# Side-chain preferences at a minibinder interface

The target is single-stranded DNA-binding protein from Lactobacillus.

Target sequence: MVNKVTLTGFLASDPEKMFKDGCWSYTRMAVRCDEVIAECITTNLRVSDLLRTIQRGDPITIKGSLTNDYRVQVNWVTSPKFKYRRVPDNVQDIDDVWWD

Starting binder sequence: MSDRDLEELAKFALRNLKKGREPDIAPMLGGSRKRMRKFKKHFKKLVDEASPSDKKKGKRYFYLLYKRLFQ

All structures and changes in binding described here are computed predictions, not measurements.

## Helix 1, the strand and its flanking loops

Trial 1 makes the binder edits R4E/F12M/R60K. R4 lies near target R32, F12 rests on target D58, P59, P80 and K81, and R60 contacts target P88, V91 and I94 near target R85. The combination is expected to reduce affinity. The variant cannot be placed reliably; losing the aromatic ring may be costly, but no edit is isolated.

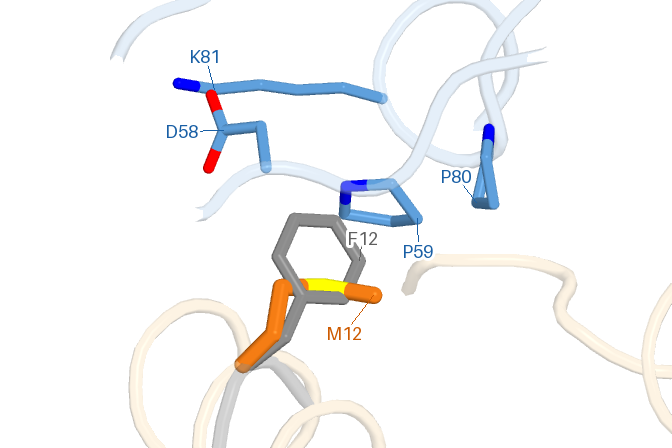
F12M laid onto the earlier pose, with the old side chain gray, the new one orange, and target D58, P59, P80 and K81 blue. In every panel, a dashed line is a polar contact in that particular model; the text follows the consensus of the predictions, so the two can differ.

Trial 2, P27L, replaces a binder loop proline with no consistent target contact. Reduced affinity is expected. The binding mode is uncertain, although the proline ring may help shape the loop in this sequence.

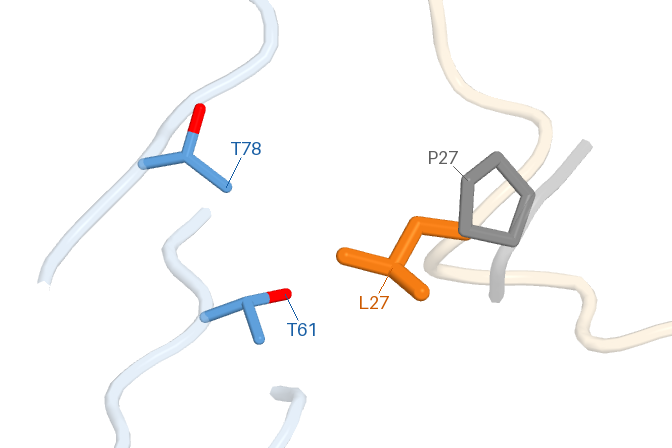
P27L beside target T61 and T78.

In trial 3, L17E alters a helix 1 leucine that only grazes target V87. This is expected to reduce affinity. No dependable pose emerges, but charge at a hydrophobic position could disturb the binder's own packing.

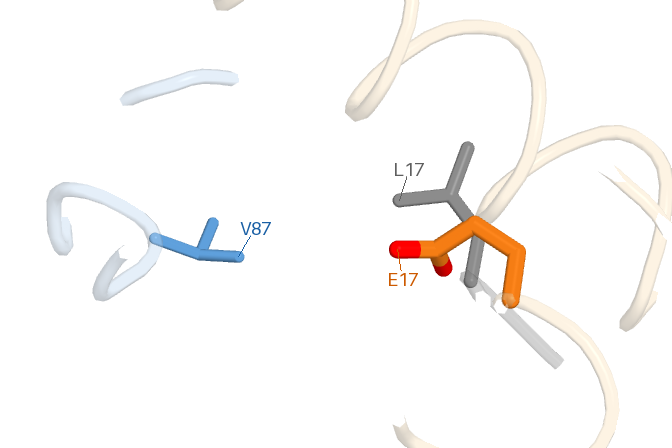
L17E beside target V87.

Trial 4 applies L9M where the binder meets target P59. Expected affinity stays about level. Methionine keeps the position hydrophobic, which may suffice, though its contacts are unresolved.

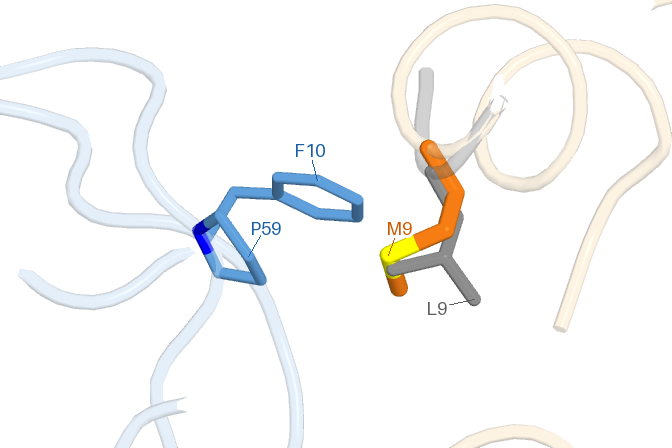
L9M with target F10 and P59.

Trial 5, G20I, changes a loop glycine whose backbone hydrogen-bonds to that of target V87. Little change in affinity is expected. The bond persists while other contacts shift, presumably because it needs no particular side chain.

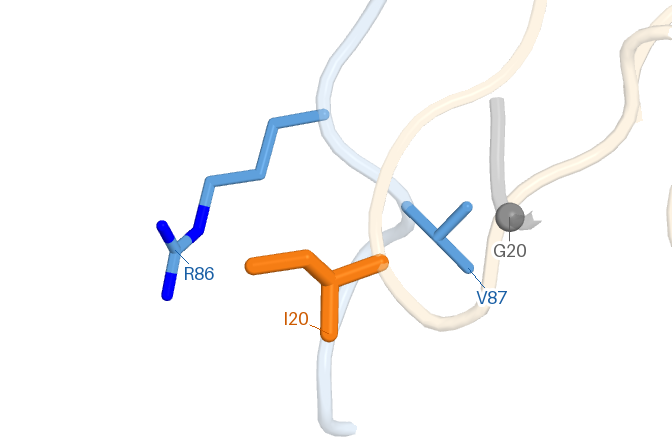
G20I near target R86 and V87, with the old binder laid onto the new pose.

## The helical faces and the target's tail

Trial 6 introduces K56G/K59Y/F62W in helix 3. K56 touches target V91 and D93, K59 forms a salt bridge with target D96 and lies against target W99, and F62 contacts target W98 and W99. Affinity is expected to remain similar. Without a reliable pose, tolerance cannot be distinguished from offsetting effects.

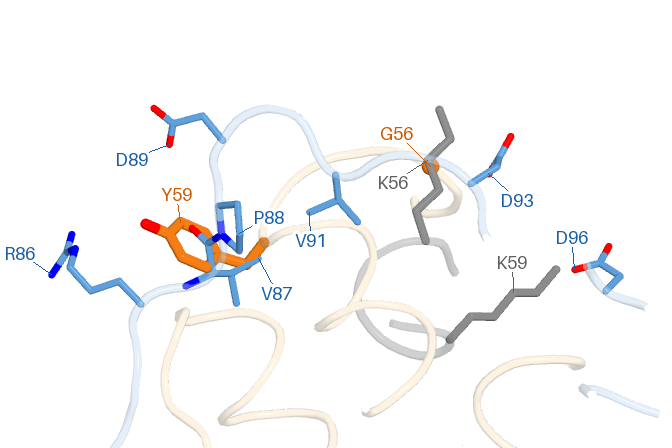
K59Y and K56G laid onto the earlier pose, near target V91, D93 and D96.

In trial 7, R60L replaces the arginine lying across target P88, V91 and I94, close to the like charge of target R85. The edit is expected to reduce affinity. Leucine's placement is unclear; the reach or polarity of arginine may be worth more than relief from repulsion.

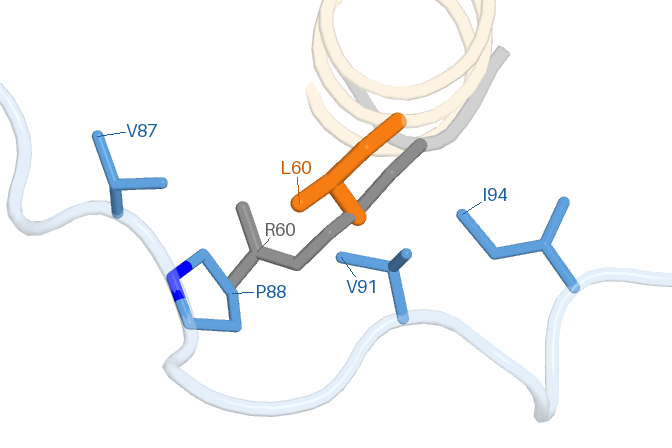
R60L with target V87, P88, V91 and I94.

Trial 8, E8D, shortens a helix 1 side chain resting on target F10. No appreciable change in affinity is expected. The new contacts are uncertain, but perhaps neither acid offers the aromatic ring much.

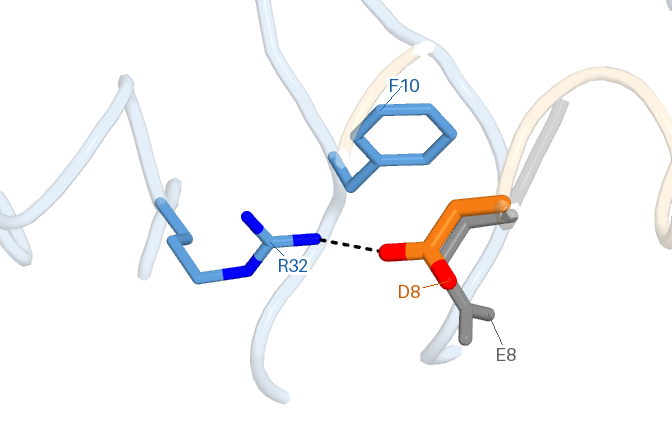
E8D with target F10 and R32.

Trial 9 combines F12L/K59E, changing the ring against target D58, P59, P80 and K81 and the lysine against target D96 and W99. The pair is expected to reduce affinity. No trustworthy arrangement is found, so a smaller packing surface and repulsion from target D96 both remain possible causes.

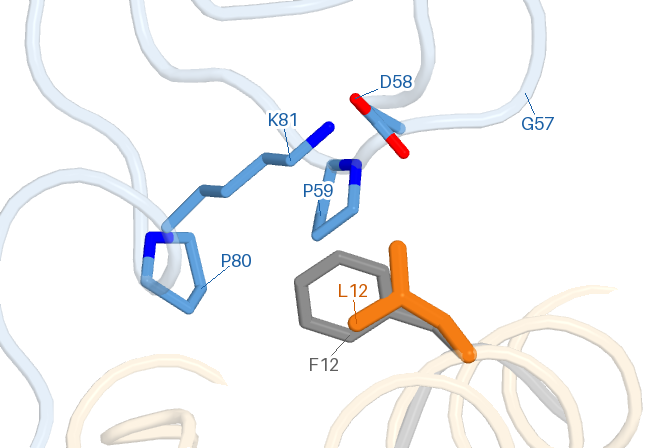
F12L laid onto the earlier pose, near target D58, P59, P80 and K81.

Trial 10, L64H/R68S, alters two helix 3 residues without persistent target contacts. Predicted affinity is essentially unchanged. The pose is doubtful, but the result fits a peripheral role for both.

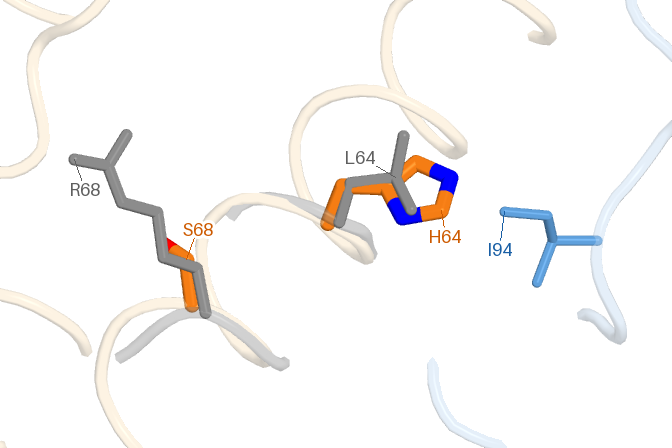
L64H and R68S with target I94.

In trial 11, K44Y replaces a helix 2 lysine lying against target W99. Affinity is expected to hold steady. There is no dependable evidence of ring stacking, and the starting design remains the running best.

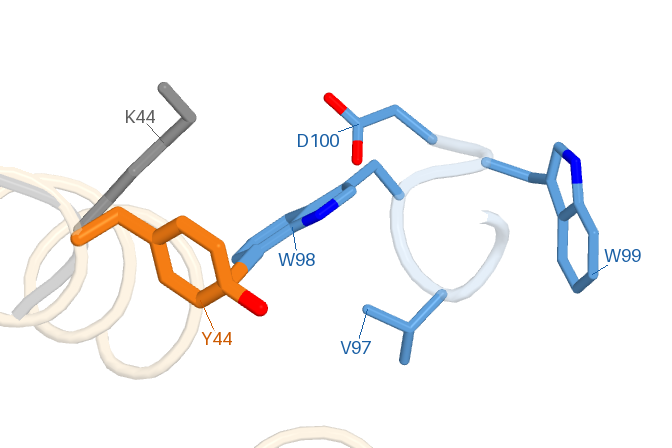
K44Y with target V97, W98, W99 and D100.

## The surfaces around target F10 and W99

Trial 12 makes E8Y/M28F/K38R. E8 touches target F10, loop residue M28 touches target P59 and P80, and K38 in helix 2 has no regular partner. Together they are expected to enhance affinity, and all three enter the running best. Y8 contacts target F10 and P59 and hydrogen-bonds to target D58, while F28 spreads over target T8, G9, F10, P59, I60 and P80. R38 gains no partner, but binder R35 forms a salt bridge with target D34. Broader aromatic coverage of a largely nonpolar patch is a plausible cause, though no edit can be credited alone.

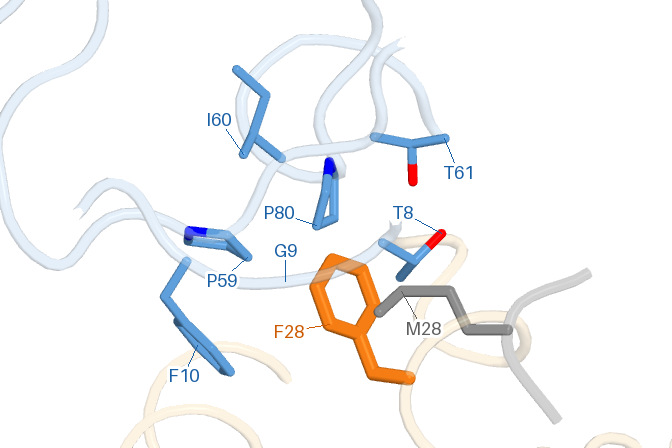
M28F with target T8, G9, F10, P59, I60 and P80.

Trial 13 applies Y8E/E22S/R35N to this design. Y8 engages target F10, D58 and P59, and R35 pairs with target D34. E22, in the binder's strand, shares a backbone hydrogen bond with target R85 and lies against target R85 and V87. A large reduction in affinity is expected. The complex is poorly defined, but lost aromatic packing, strand packing and charge pairing could each contribute.

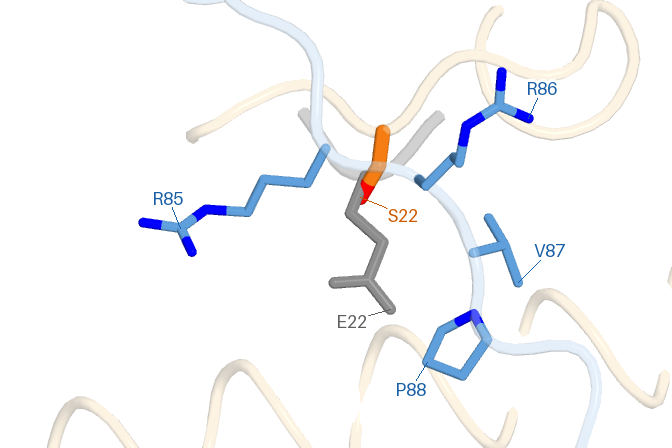
E22S with target R85, R86, V87 and P88.

Trial 14, F43Y, adds a hydroxyl to a helix 2 ring touching target W99. Expected affinity scarcely moves, and the edit is not kept. Tyrosine retains the contact, suggesting that the shared ring is what matters.

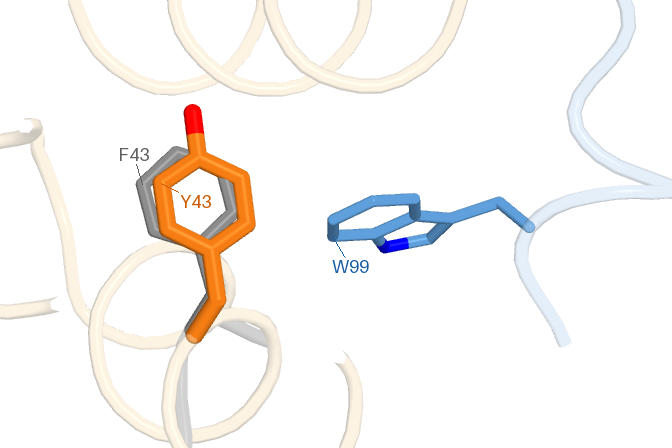
F43Y beside target W99.

## The central loop and the surrounding contacts

In trial 15, A26S changes a binder loop alanine with no lasting target contact. It is expected to enhance affinity greatly and joins the running best. Serine also lacks a target partner. Elsewhere, binder F12 gains contact with target P59 and binder P23 with target P80, while binder Y8 loses target D58 and P59 and binder F28 loses target I60. These shifts do not explain so large a gain; an effect on loop conformation is one possibility.

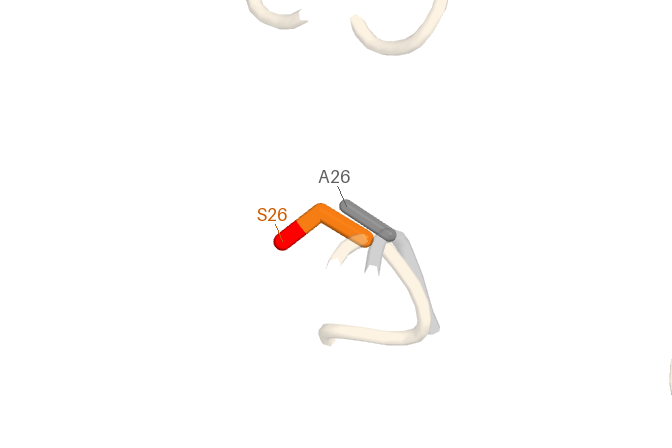
A26S, with no target residue close enough to be drawn.

Trial 16 introduces Y8M/K40L/R68M. Y8 rests on target F10, K40 lies against target W99 and hydrogen-bonds to the backbone of target W98 and W99, and R68 now sits near target R85. The set is expected to reduce affinity sharply. Its geometry is unresolved, but leucine cannot make lysine's side-chain hydrogen bonds and methionine lacks a ring, losses that may outweigh any relief of repulsion.

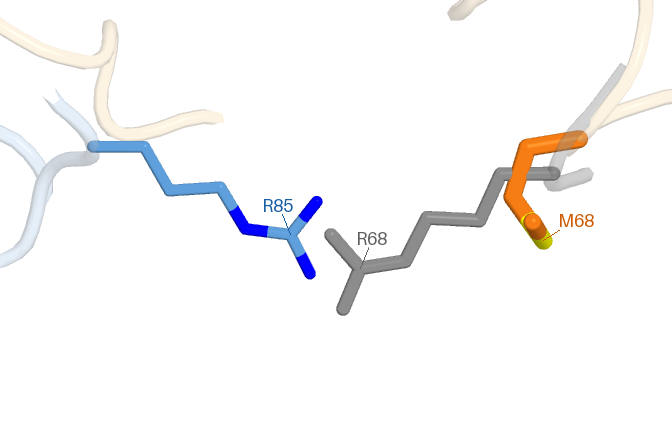
R68M laid onto the earlier pose, beside target R85.

Trial 17 makes P27L in the running best, where the proline touches target T8. Greatly reduced affinity is expected. Leucine contacts target T61 instead, and binder R21 loses a hydrogen bond to target Y84. Proline's restraint on the loop may matter in this sequence context.

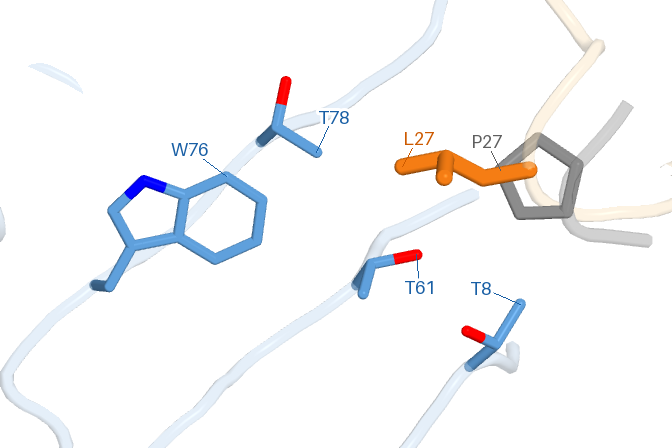
P27L with target T8, T61, W76 and T78.

Trial 18 pairs E22S/Y63F, changing the strand residue against target R85 and V87 and the helix 3 tyrosine against target I94 and W98. This is expected to reduce affinity substantially, and no credible pose results. Both variants containing E22S fare badly, which casts suspicion on the shorter side chain without isolating it.

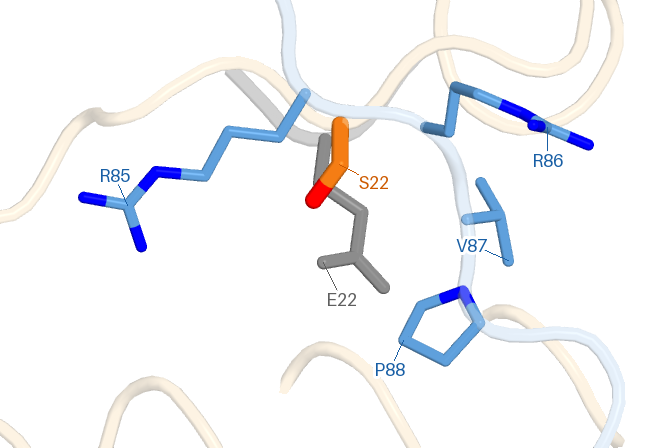
E22S near target R85, R86, V87 and P88.

Trial 19 combines N16Q/P27L. N16 in helix 1 has no stable target contact, and P27 touches target T8. Enhanced affinity is expected, and both edits are kept. Q16 has no target partner, L27 meets target T61, and binder Y8 now lies against target G57 and hydrogen-bonds to its backbone. The bond from binder R21 to target Y84 is again lost, so that loss alone cannot explain trial 17. Only N16Q separates the two variants, suggesting that glutamine indirectly helps accommodate leucine, although the contacts do not show how.

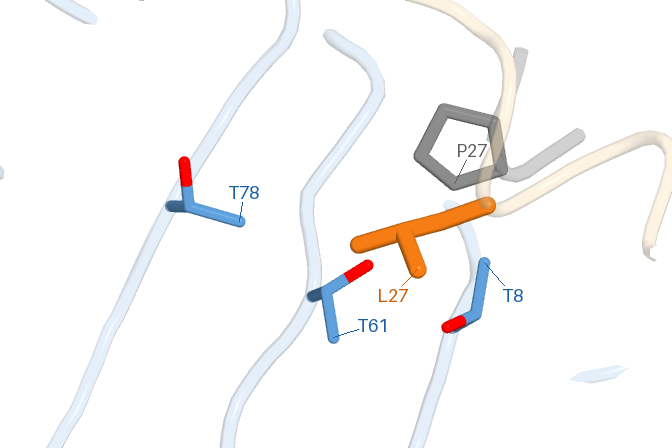
P27L with target T8, T61 and T78.

## The interface as a whole

The best design overall comes from trial 19 and carries E8Y/N16Q/A26S/P27L/M28F/K38R. These edits are expected to enhance affinity greatly over the start, and the interface is predicted with confidence.

Final binder sequence: MSDRDLEYLAKFALRQLKKGREPDISLFLGGSRKRMRRFKKHFKKLVDEASPSDKKKGKRYFYLLYKRLFQ

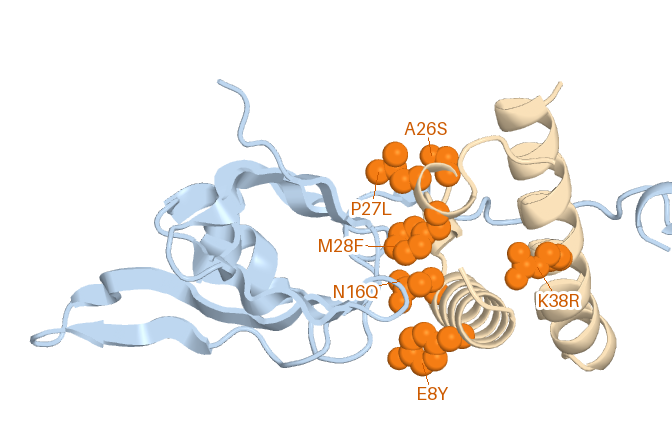
The final complex, with the target pale blue, the binder pale orange and side chains that differ from the start as orange spheres.

The predictions favor aromatic side chains at binder positions 8, 12 and 28, covering the patch around target F10, P59 and P80, although the evidence comes from combined edits. Beside this patch, the acidic binder residues D5 and D24 pair with target R32 and K83, respectively. Binder positions 20, 22 and 24 make backbone hydrogen bonds with target V87, R85 and K83; position 20 accepts isoleucine, whereas glutamate appears the safer choice at 22.

At the target's tail, the modelled interface surrounds W98 and W99 with binder rings at 43, 62, 63 and 66. Long basic binder side chains complete it, with K40 against target W99, K59 paired with target D96, and R60 across target P88, V91 and I94. Residues without direct contacts also count: the predictions favor serine at binder position 26, and leucine at 27 only alongside glutamine at 16.

The predictions disfavor the binder edits L17E, R60L and unaccompanied P27L. With less certainty about the individual cause, they also disfavor combinations that remove the rings at 8 or 12, shorten E22, make K40 hydrophobic or reverse the charge of K59.